Client: The target is a rhodanese domain-containing protein from Bacillota. The site mixes oily side chains, charged groups and exposed loop backbone, so how does a nanobody cover it without stranding polar groups away from water?

The target sequence is: MNLFNLFRHPKPLENLSPQDISEKWNESPKPVILDVRTQMEYQSGHIEGAKSFPWGQEKEVASQYSADTPLILICKTGHRSQAAANTLLKLGFKKLSHLEGGMDRWKKEGFPTE

The starting nanobody is: QVQLVETGGGLVQPGGSLRLSCTASGFTFDIYLDNWVRQAPGKGLEWLSGIFWDSSYTYYADSVKGRFTISRDNAKNTLYLQMNSLQPDDTAVYFCAKVDLSGPTYPGGDLKVIWGQGTQVTVSS

Consultant: We can compare variants step by step with the parent sequence, meaning the best design so far. Structures and binding effects alike are model predictions, and experiments might show otherwise. Numbering runs sequentially along each chain, not by an antibody scheme, and residues are the binder's unless I assign them to the target.

Client: Suppose I say T105L+G108I, in CDR3, would impair recognition of the target. True?

Consultant: Not true; predicted recognition stays about steady, and the parent sequence is kept. Leucine still touches target G78 and H79 but loses threonine's contact with target Q82 and its hydrogen bond to the target T77 backbone. Position 108 hardly participates either way. Y106 gains a hydrogen bond to target R105, which may compensate.

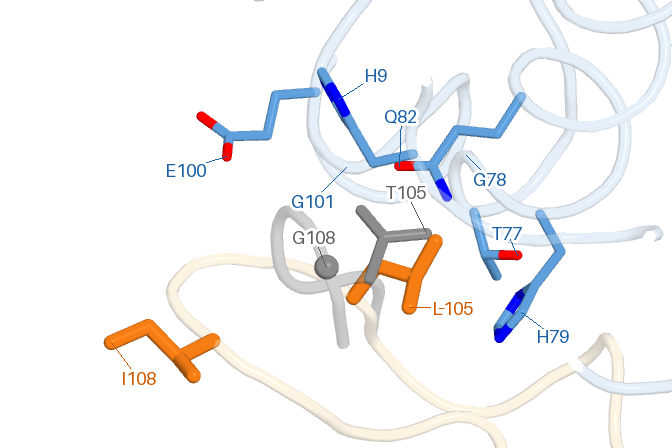
T105L+G108I near target T77, G78, H79 and Q82, with old side chains gray, new ones orange and target residues blue. Dashes in these pictures mark polar contacts in a single prediction; a bond that most other predictions lack is treated as absent in the text.

Client: Does G103V, also in CDR3, reduce binding?

Consultant: No, it increases predicted binding, and this becomes the parent sequence. Both residues hydrogen-bond through their backbone to target H79. Nearby, P104 now rests on target T77 and T105 bonds to the target G101 backbone, though W53 leaves target R80. Valine is less flexible than glycine and may steady the loop.

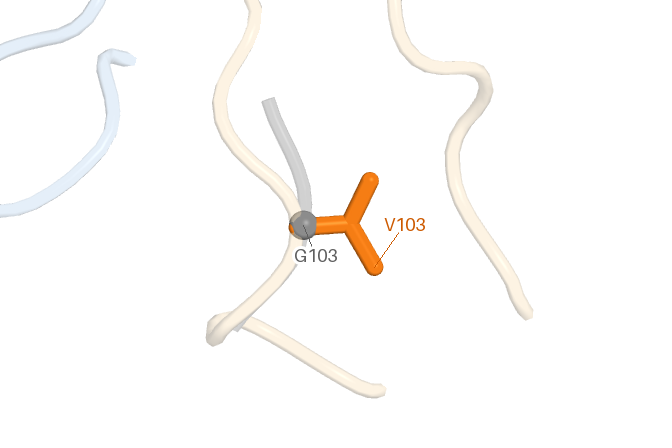
G103V, with no target residue close enough to be drawn.

Client: Categorise F52N+Y57S, in CDR2: affinity-enhancing, affinity-reducing or affinity-neutral.

Consultant: Strongly affinity-reducing, by prediction. In the parent sequence, F52 lies against target W55 and R80, and Y57 against target T38 and P54. The variant cannot be placed reliably on the target. Small polar side chains probably fail to cover what the rings cover.

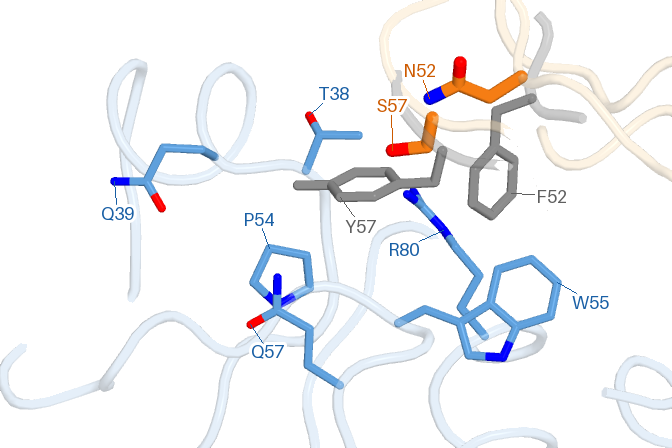
F52N+Y57S beside target T38, P54, W55 and R80.

Client: Is Y106G+L111F, in CDR3, harmful or helpful?

Consultant: Harmful, the predictions suggest. Y106 lies along target E100 and R105, whereas glycine only grazes that glutamate. Phenylalanine keeps leucine's contact with target F7 but trades target H79 for F4. Either replacement could be responsible.

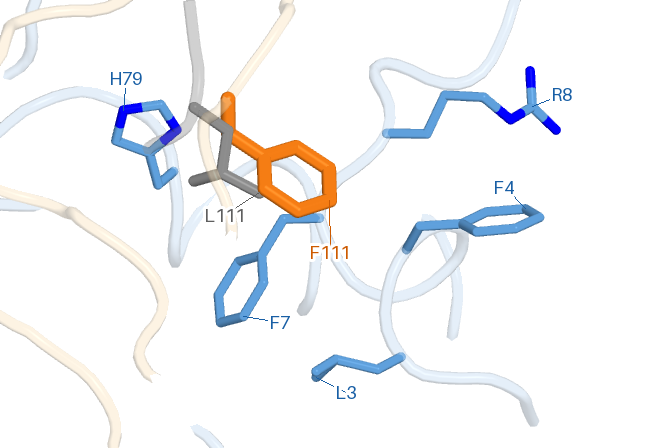
L111F among target F4, F7 and H79.

Client: Label V99I+S102P, in the same loop, as a gain, a loss or neutral for binding.

Consultant: A large predicted loss, with no dependable bound arrangement. V99 normally nestles against target L3 and F7, while S102 merely brushes target T77. Isoleucine might crowd that patch, or proline might distort the loop.

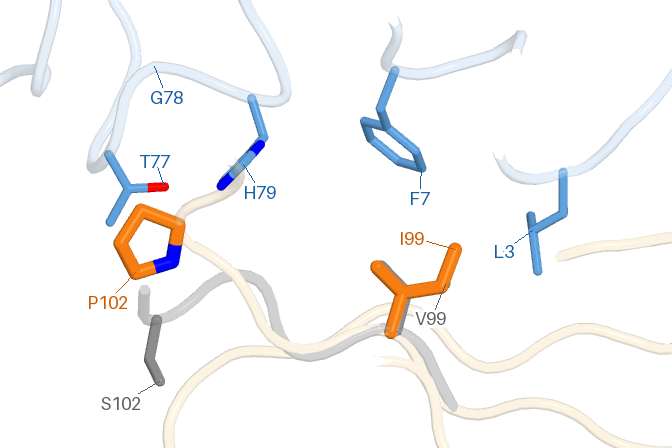
V99I+S102P laid onto the parent sequence's pose, near target L3, F7 and T77.

Client: L101I+L111K would impair recognition. True?

Consultant: True, and severely in the model, which finds no convincing complex. Both CDR3 leucines touch target F7 in the parent sequence, and L101 also meets target R80 and bonds through its backbone to target T77. A charge beside the oily ring is a plausible cost, as is isoleucine's different branching.

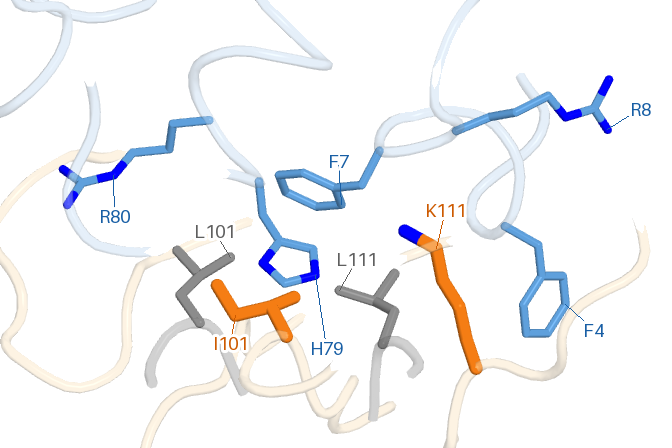
L101I+L111K near target F7, H79 and R80.

Client: Does L33Y+V99T reduce binding?

Consultant: No, predicted binding holds, and the parent sequence stands. In CDR1, tyrosine keeps leucine's contacts with target F7 and W55 and adds target L6. Threonine retains target F7 but lets go of target L3, while W53 regains target R80. The gains and losses may cancel.

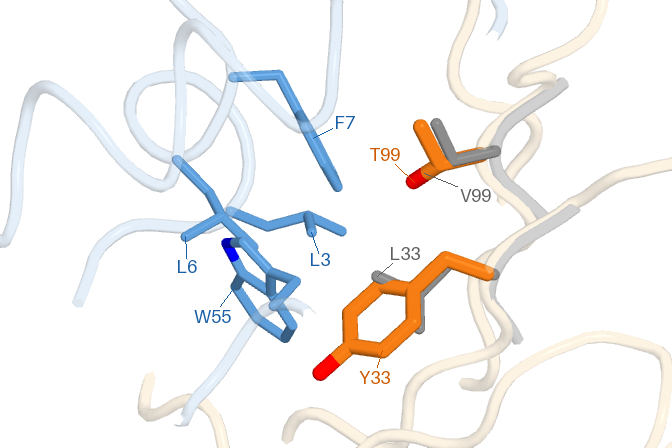
L33Y+V99T with target L3, L6, F7 and W55.

Client: How would you categorise the effect of Y57P+S102R on affinity?

Consultant: Sharply affinity-reducing, as computed. Proline removes the ring that covers target T38 and P54, and arginine puts bulk and charge where serine only skims target T77. No trustworthy structure emerges to show which matters more.

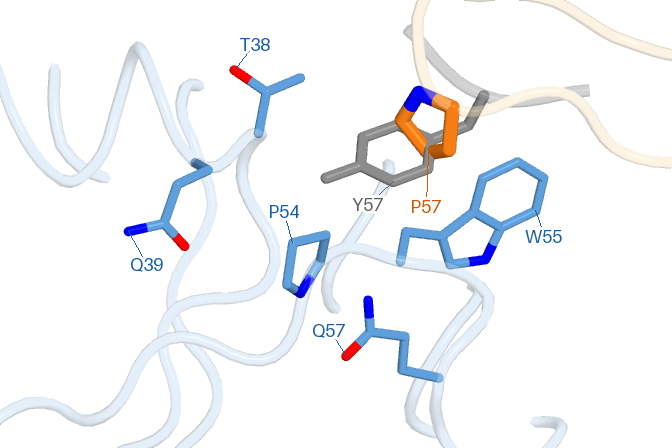
Y57P beside target T38, Q39, P54 and W55.

Client: Is Y57F+L111V harmful or helpful?

Consultant: Very helpful, according to the predictions, and it becomes the parent sequence. Without its hydroxyl, the ring at 57 moves from target T38 and P54 to target W55, which L33 and Y59 cease to contact. Valine keeps leucine's contacts with target F7 and H79. Meanwhile W47 reaches target L3, and P104 reaches target G101. The shorter valine may let CDR3 settle better, but this step cannot divide the credit.

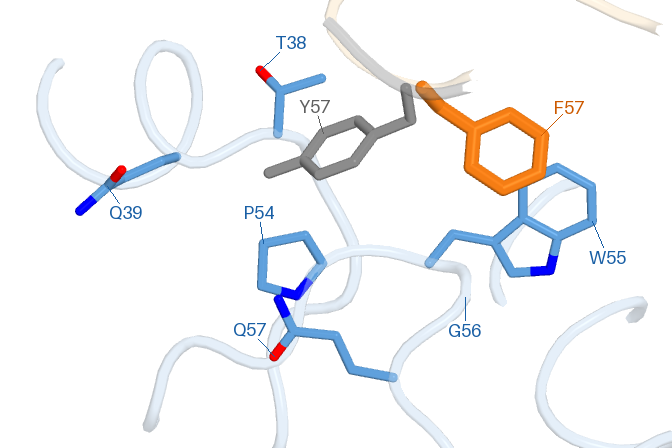
Y57F beside target T38, P54 and W55.

Client: Which label fits F52D+L101Q: gain, loss or neutral?

Consultant: Loss, and a heavy one in the model, with no credible placement on the target. F52 otherwise covers target T38, W55 and R80, and L101 leans on target F7. Both replacements put polar groups into close packing, and the nearby arginine apparently does not rescue the aspartate.

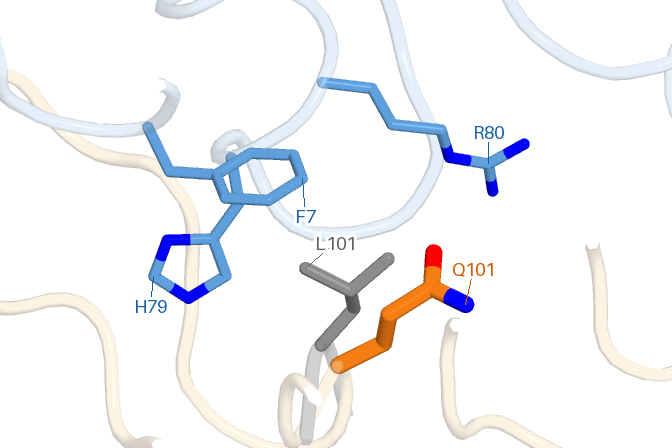
L101Q laid onto the parent sequence's pose, near target F7, H79 and R80.

Client: Y106E+V111S would impair recognition. Is that true?

Consultant: True; predicted recognition falls steeply. Glutamate gives up tyrosine's packing against target E100 and R105 and finds no lasting partner. Serine hydrogen-bonds to target H79 but abandons target F7. P104 also loses its packing, and T105 its backbone pairing with target T77. The new bond seems poor payment for all that.

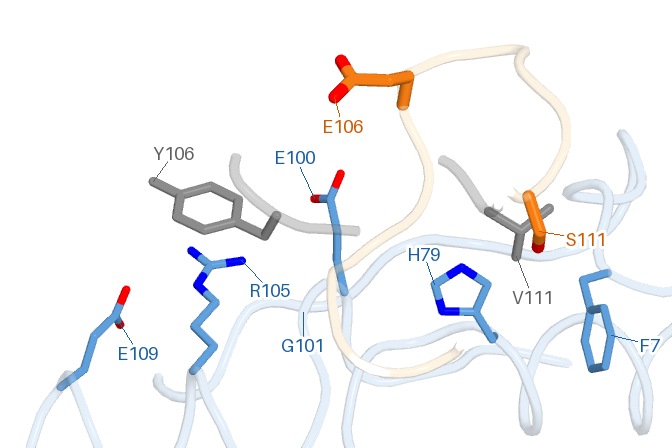
Y106E+V111S with target F7, H79, E100 and R105.

Client: Does P104G+T105R reduce binding?

Consultant: Yes, it greatly reduces modelled binding. Proline sits on target T77 and G101, whereas glycine scarcely reaches the surface. Arginine bonds to target Q82 but forfeits threonine's hydrogen bonds to the target T77 and G101 backbone, and V103 loses its bond to target H79. A looser loop carrying a longer side chain probably follows this surface poorly.

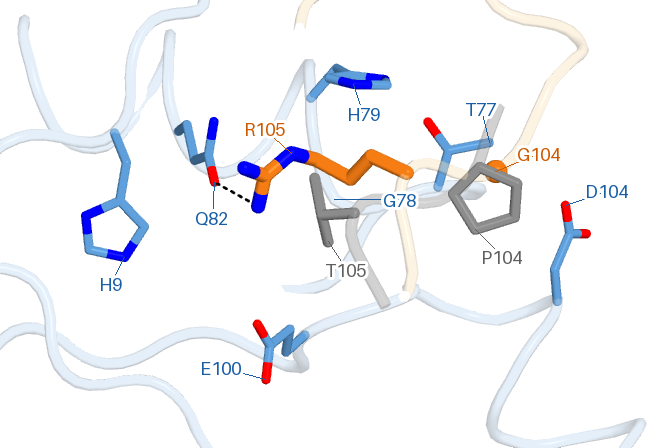
P104G+T105R near target T77, H79, Q82 and D104.

Client: Is T105P+V111L affinity-enhancing, affinity-reducing or affinity-neutral?

Consultant: Affinity-reducing, by a wide predicted margin. Proline still touches target G78 and H79, but it has neither a hydroxyl nor a backbone NH, and threonine's hydrogen bonds vanish. Leucine keeps target F7 while swapping target H79 for F4. The whole binder shifts, and V99 comes away from target F7.

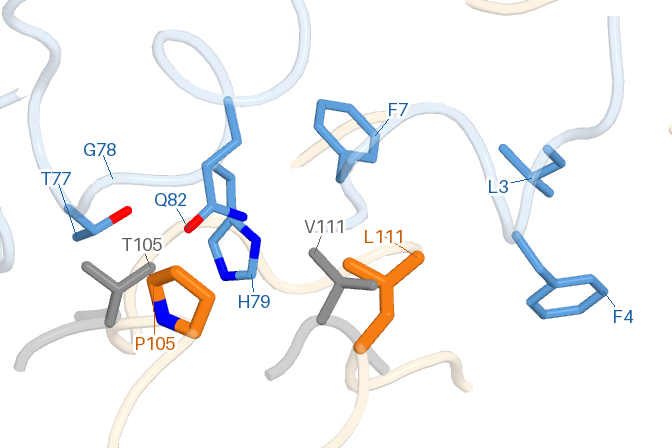
T105P+V111L with target F4, F7, T77, G78 and H79.

Client: Would Y106W+V111Q harm or help?

Consultant: It is expected to harm considerably. Tryptophan meets target E100 and R105 just as tyrosine does. Glutamine still touches target F7 and bonds to the backbone of target L3 and F7, although it leaves target H79 and P104 leaves target G101. These contacts do not readily explain so large a drop.

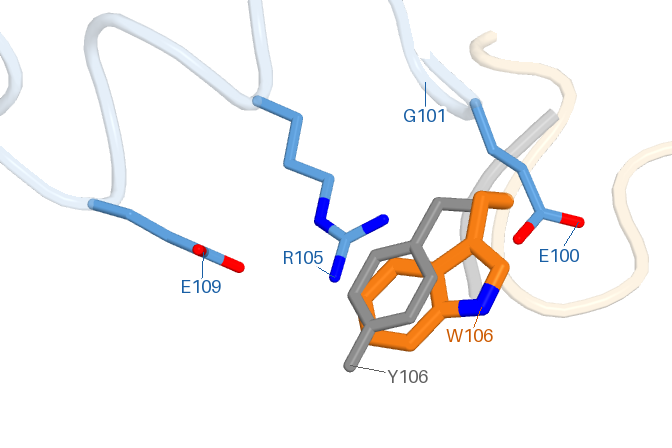
Y106W beside target E100, G101, R105 and E109.

Client: Label F52L+F57Y as gain, loss or neutral.

Consultant: A predicted gain, carried forward as the parent sequence. Leucine only grazes target T38, W55 and R80, where phenylalanine packs closely. The restored tyrosine moves off target W55, returns to target T38 and P54, and hydrogen-bonds to the target Q39 backbone. L33 and Y59 recover target W55, with Y59 bonding to its backbone. Those contacts may outweigh the lighter packing at 52.

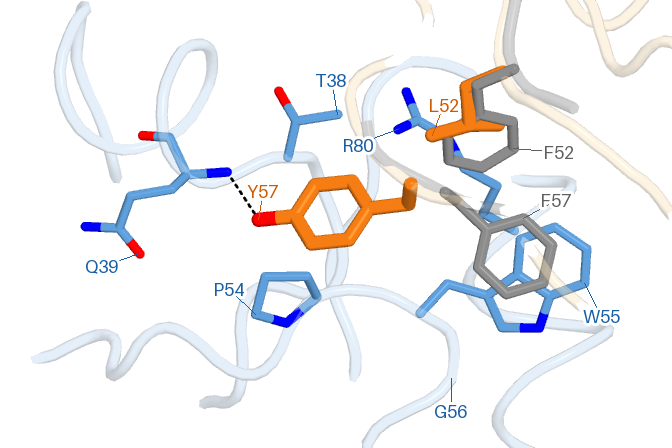
F52L+F57Y among target T38, Q39, P54, W55 and R80.

Client: L33N would impair recognition. True or not?

Consultant: True; computed recognition is badly impaired, and here a single replacement is responsible. Leucine spans target F7 and W55, whereas asparagine hardly reaches even the former. The binder shifts, and Y57 loses target T38, Q39 and P54. Since tyrosine is tolerated at 33 alongside V99T, the requirement seems to be enough nonpolar surface to meet the target's rings.

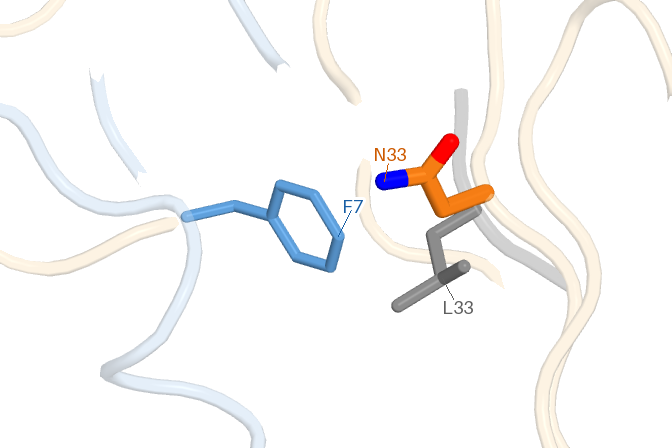
L33N near target F7, with the old binder laid onto the new pose.

Client: Does N35I+L52W reduce binding?

Consultant: Yes, predicted binding drops a long way. Isoleucine, in CDR1, touches target L3 as asparagine does. Tryptophan presses on target F7, W55 and R80, more firmly engaged than leucine, but L33 loses target W55 and Y57 loses target T38 and Q39. The large ring may gain its contacts at its neighbours' expense, though N35I could contribute.

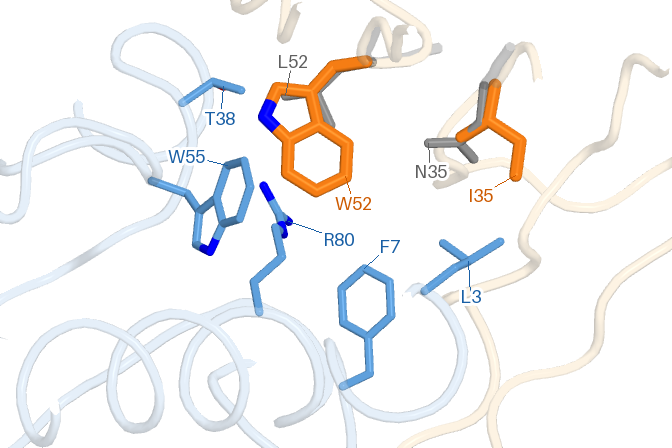
N35I+L52W with target L3, F7, W55 and R80.

Client: Which affinity category does Y57I+T105H fall into?

Consultant: Affinity-reducing, and heavily so in the predictions. Isoleucine only skims target P54 and W55, lacking tyrosine's reach and hydroxyl. Histidine keeps the backbone pairing with target T77 and bonds to target Q82, but loses threonine's side-chain bonds to target T77 and G101. P104 and Y106 lose packing too, so both loops may suffer.

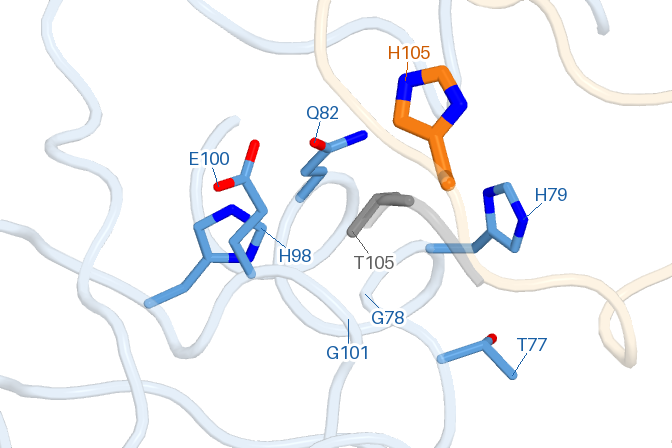
T105H near target T77, H79, Q82 and G101.

Client: Is N35I+V111S harmful or helpful?

Consultant: Harmful, as modelled. Position 35 still meets target L3, while serine keeps valine's contact with target H79 but not with target F7. Framework residues L45 and W47 gain contacts around target L3, F4 and L6, yet Y57 comes off its patch. Y57 loses contacts in both N35I variants, which casts suspicion on that replacement without isolating it.

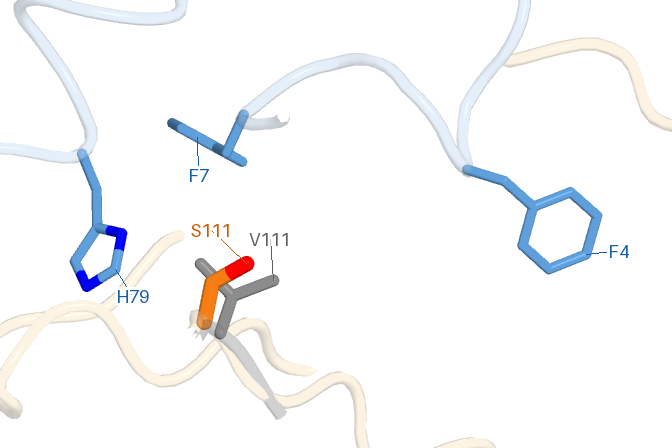
V111S beside target F4, F7 and H79.

Client: Which design ranks highest overall?

Consultant: The one carrying F52L+G103V+L111V, with tyrosine back at 57. It is predicted to bind far better than the start, through a confidently modelled interface.

Its sequence is: QVQLVETGGGLVQPGGSLRLSCTASGFTFDIYLDNWVRQAPGKGLEWLSGILWDSSYTYYADSVKGRFTISRDNAKNTLYLQMNSLQPDDTAVYFCAKVDLSVPTYPGGDVKVIWGQGTQVTVSS

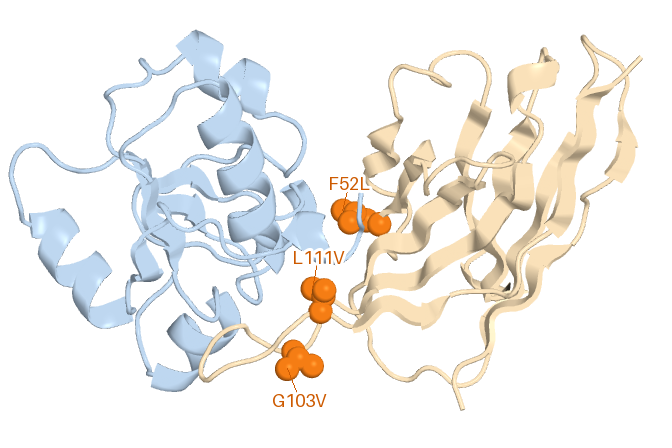
The whole final complex, with the target pale blue, the binder pale orange and the side chains of F52L+G103V+L111V as orange spheres.

Client: So what does this target want from a binder?

Consultant: The predictions favor nonpolar cover for target F7, supplied by L33, V99, L101 and V111. The clearest case is 33, which needs a substantial hydrophobic side chain that also reaches target W55. Paired replacements point to leucine at 101 and compact valine at 111.

Along target T77 to H79, they favor a restrained CDR3 that makes backbone hydrogen bonds, with valine rather than glycine at 103, proline at 104 and threonine at 105. Threonine's hydroxyl suits the exposed backbone, though leucine is tolerated in the starting background alongside G108I. Tyrosine at 106 extends the cover to target E100 and R105.

Around target T38, P54 and W55, they favor an aromatic ring at 57 and leucine or phenylalanine at 52. Y59 on target W55, and W53 on target E41 and R80, complete that face, although no step varies them.

The things to avoid, mostly inferred from pairs, are small polar or charged side chains at the hydrophobic positions, glutamine at 101 or 111, glycine at 104 or 106, proline at 57, 102 or 105, arginine or histidine at 105, isoleucine at 35 and tryptophan at 52. Throughout, the predictions give little reward for a new hydrogen bond that comes at the cost of the packing around it.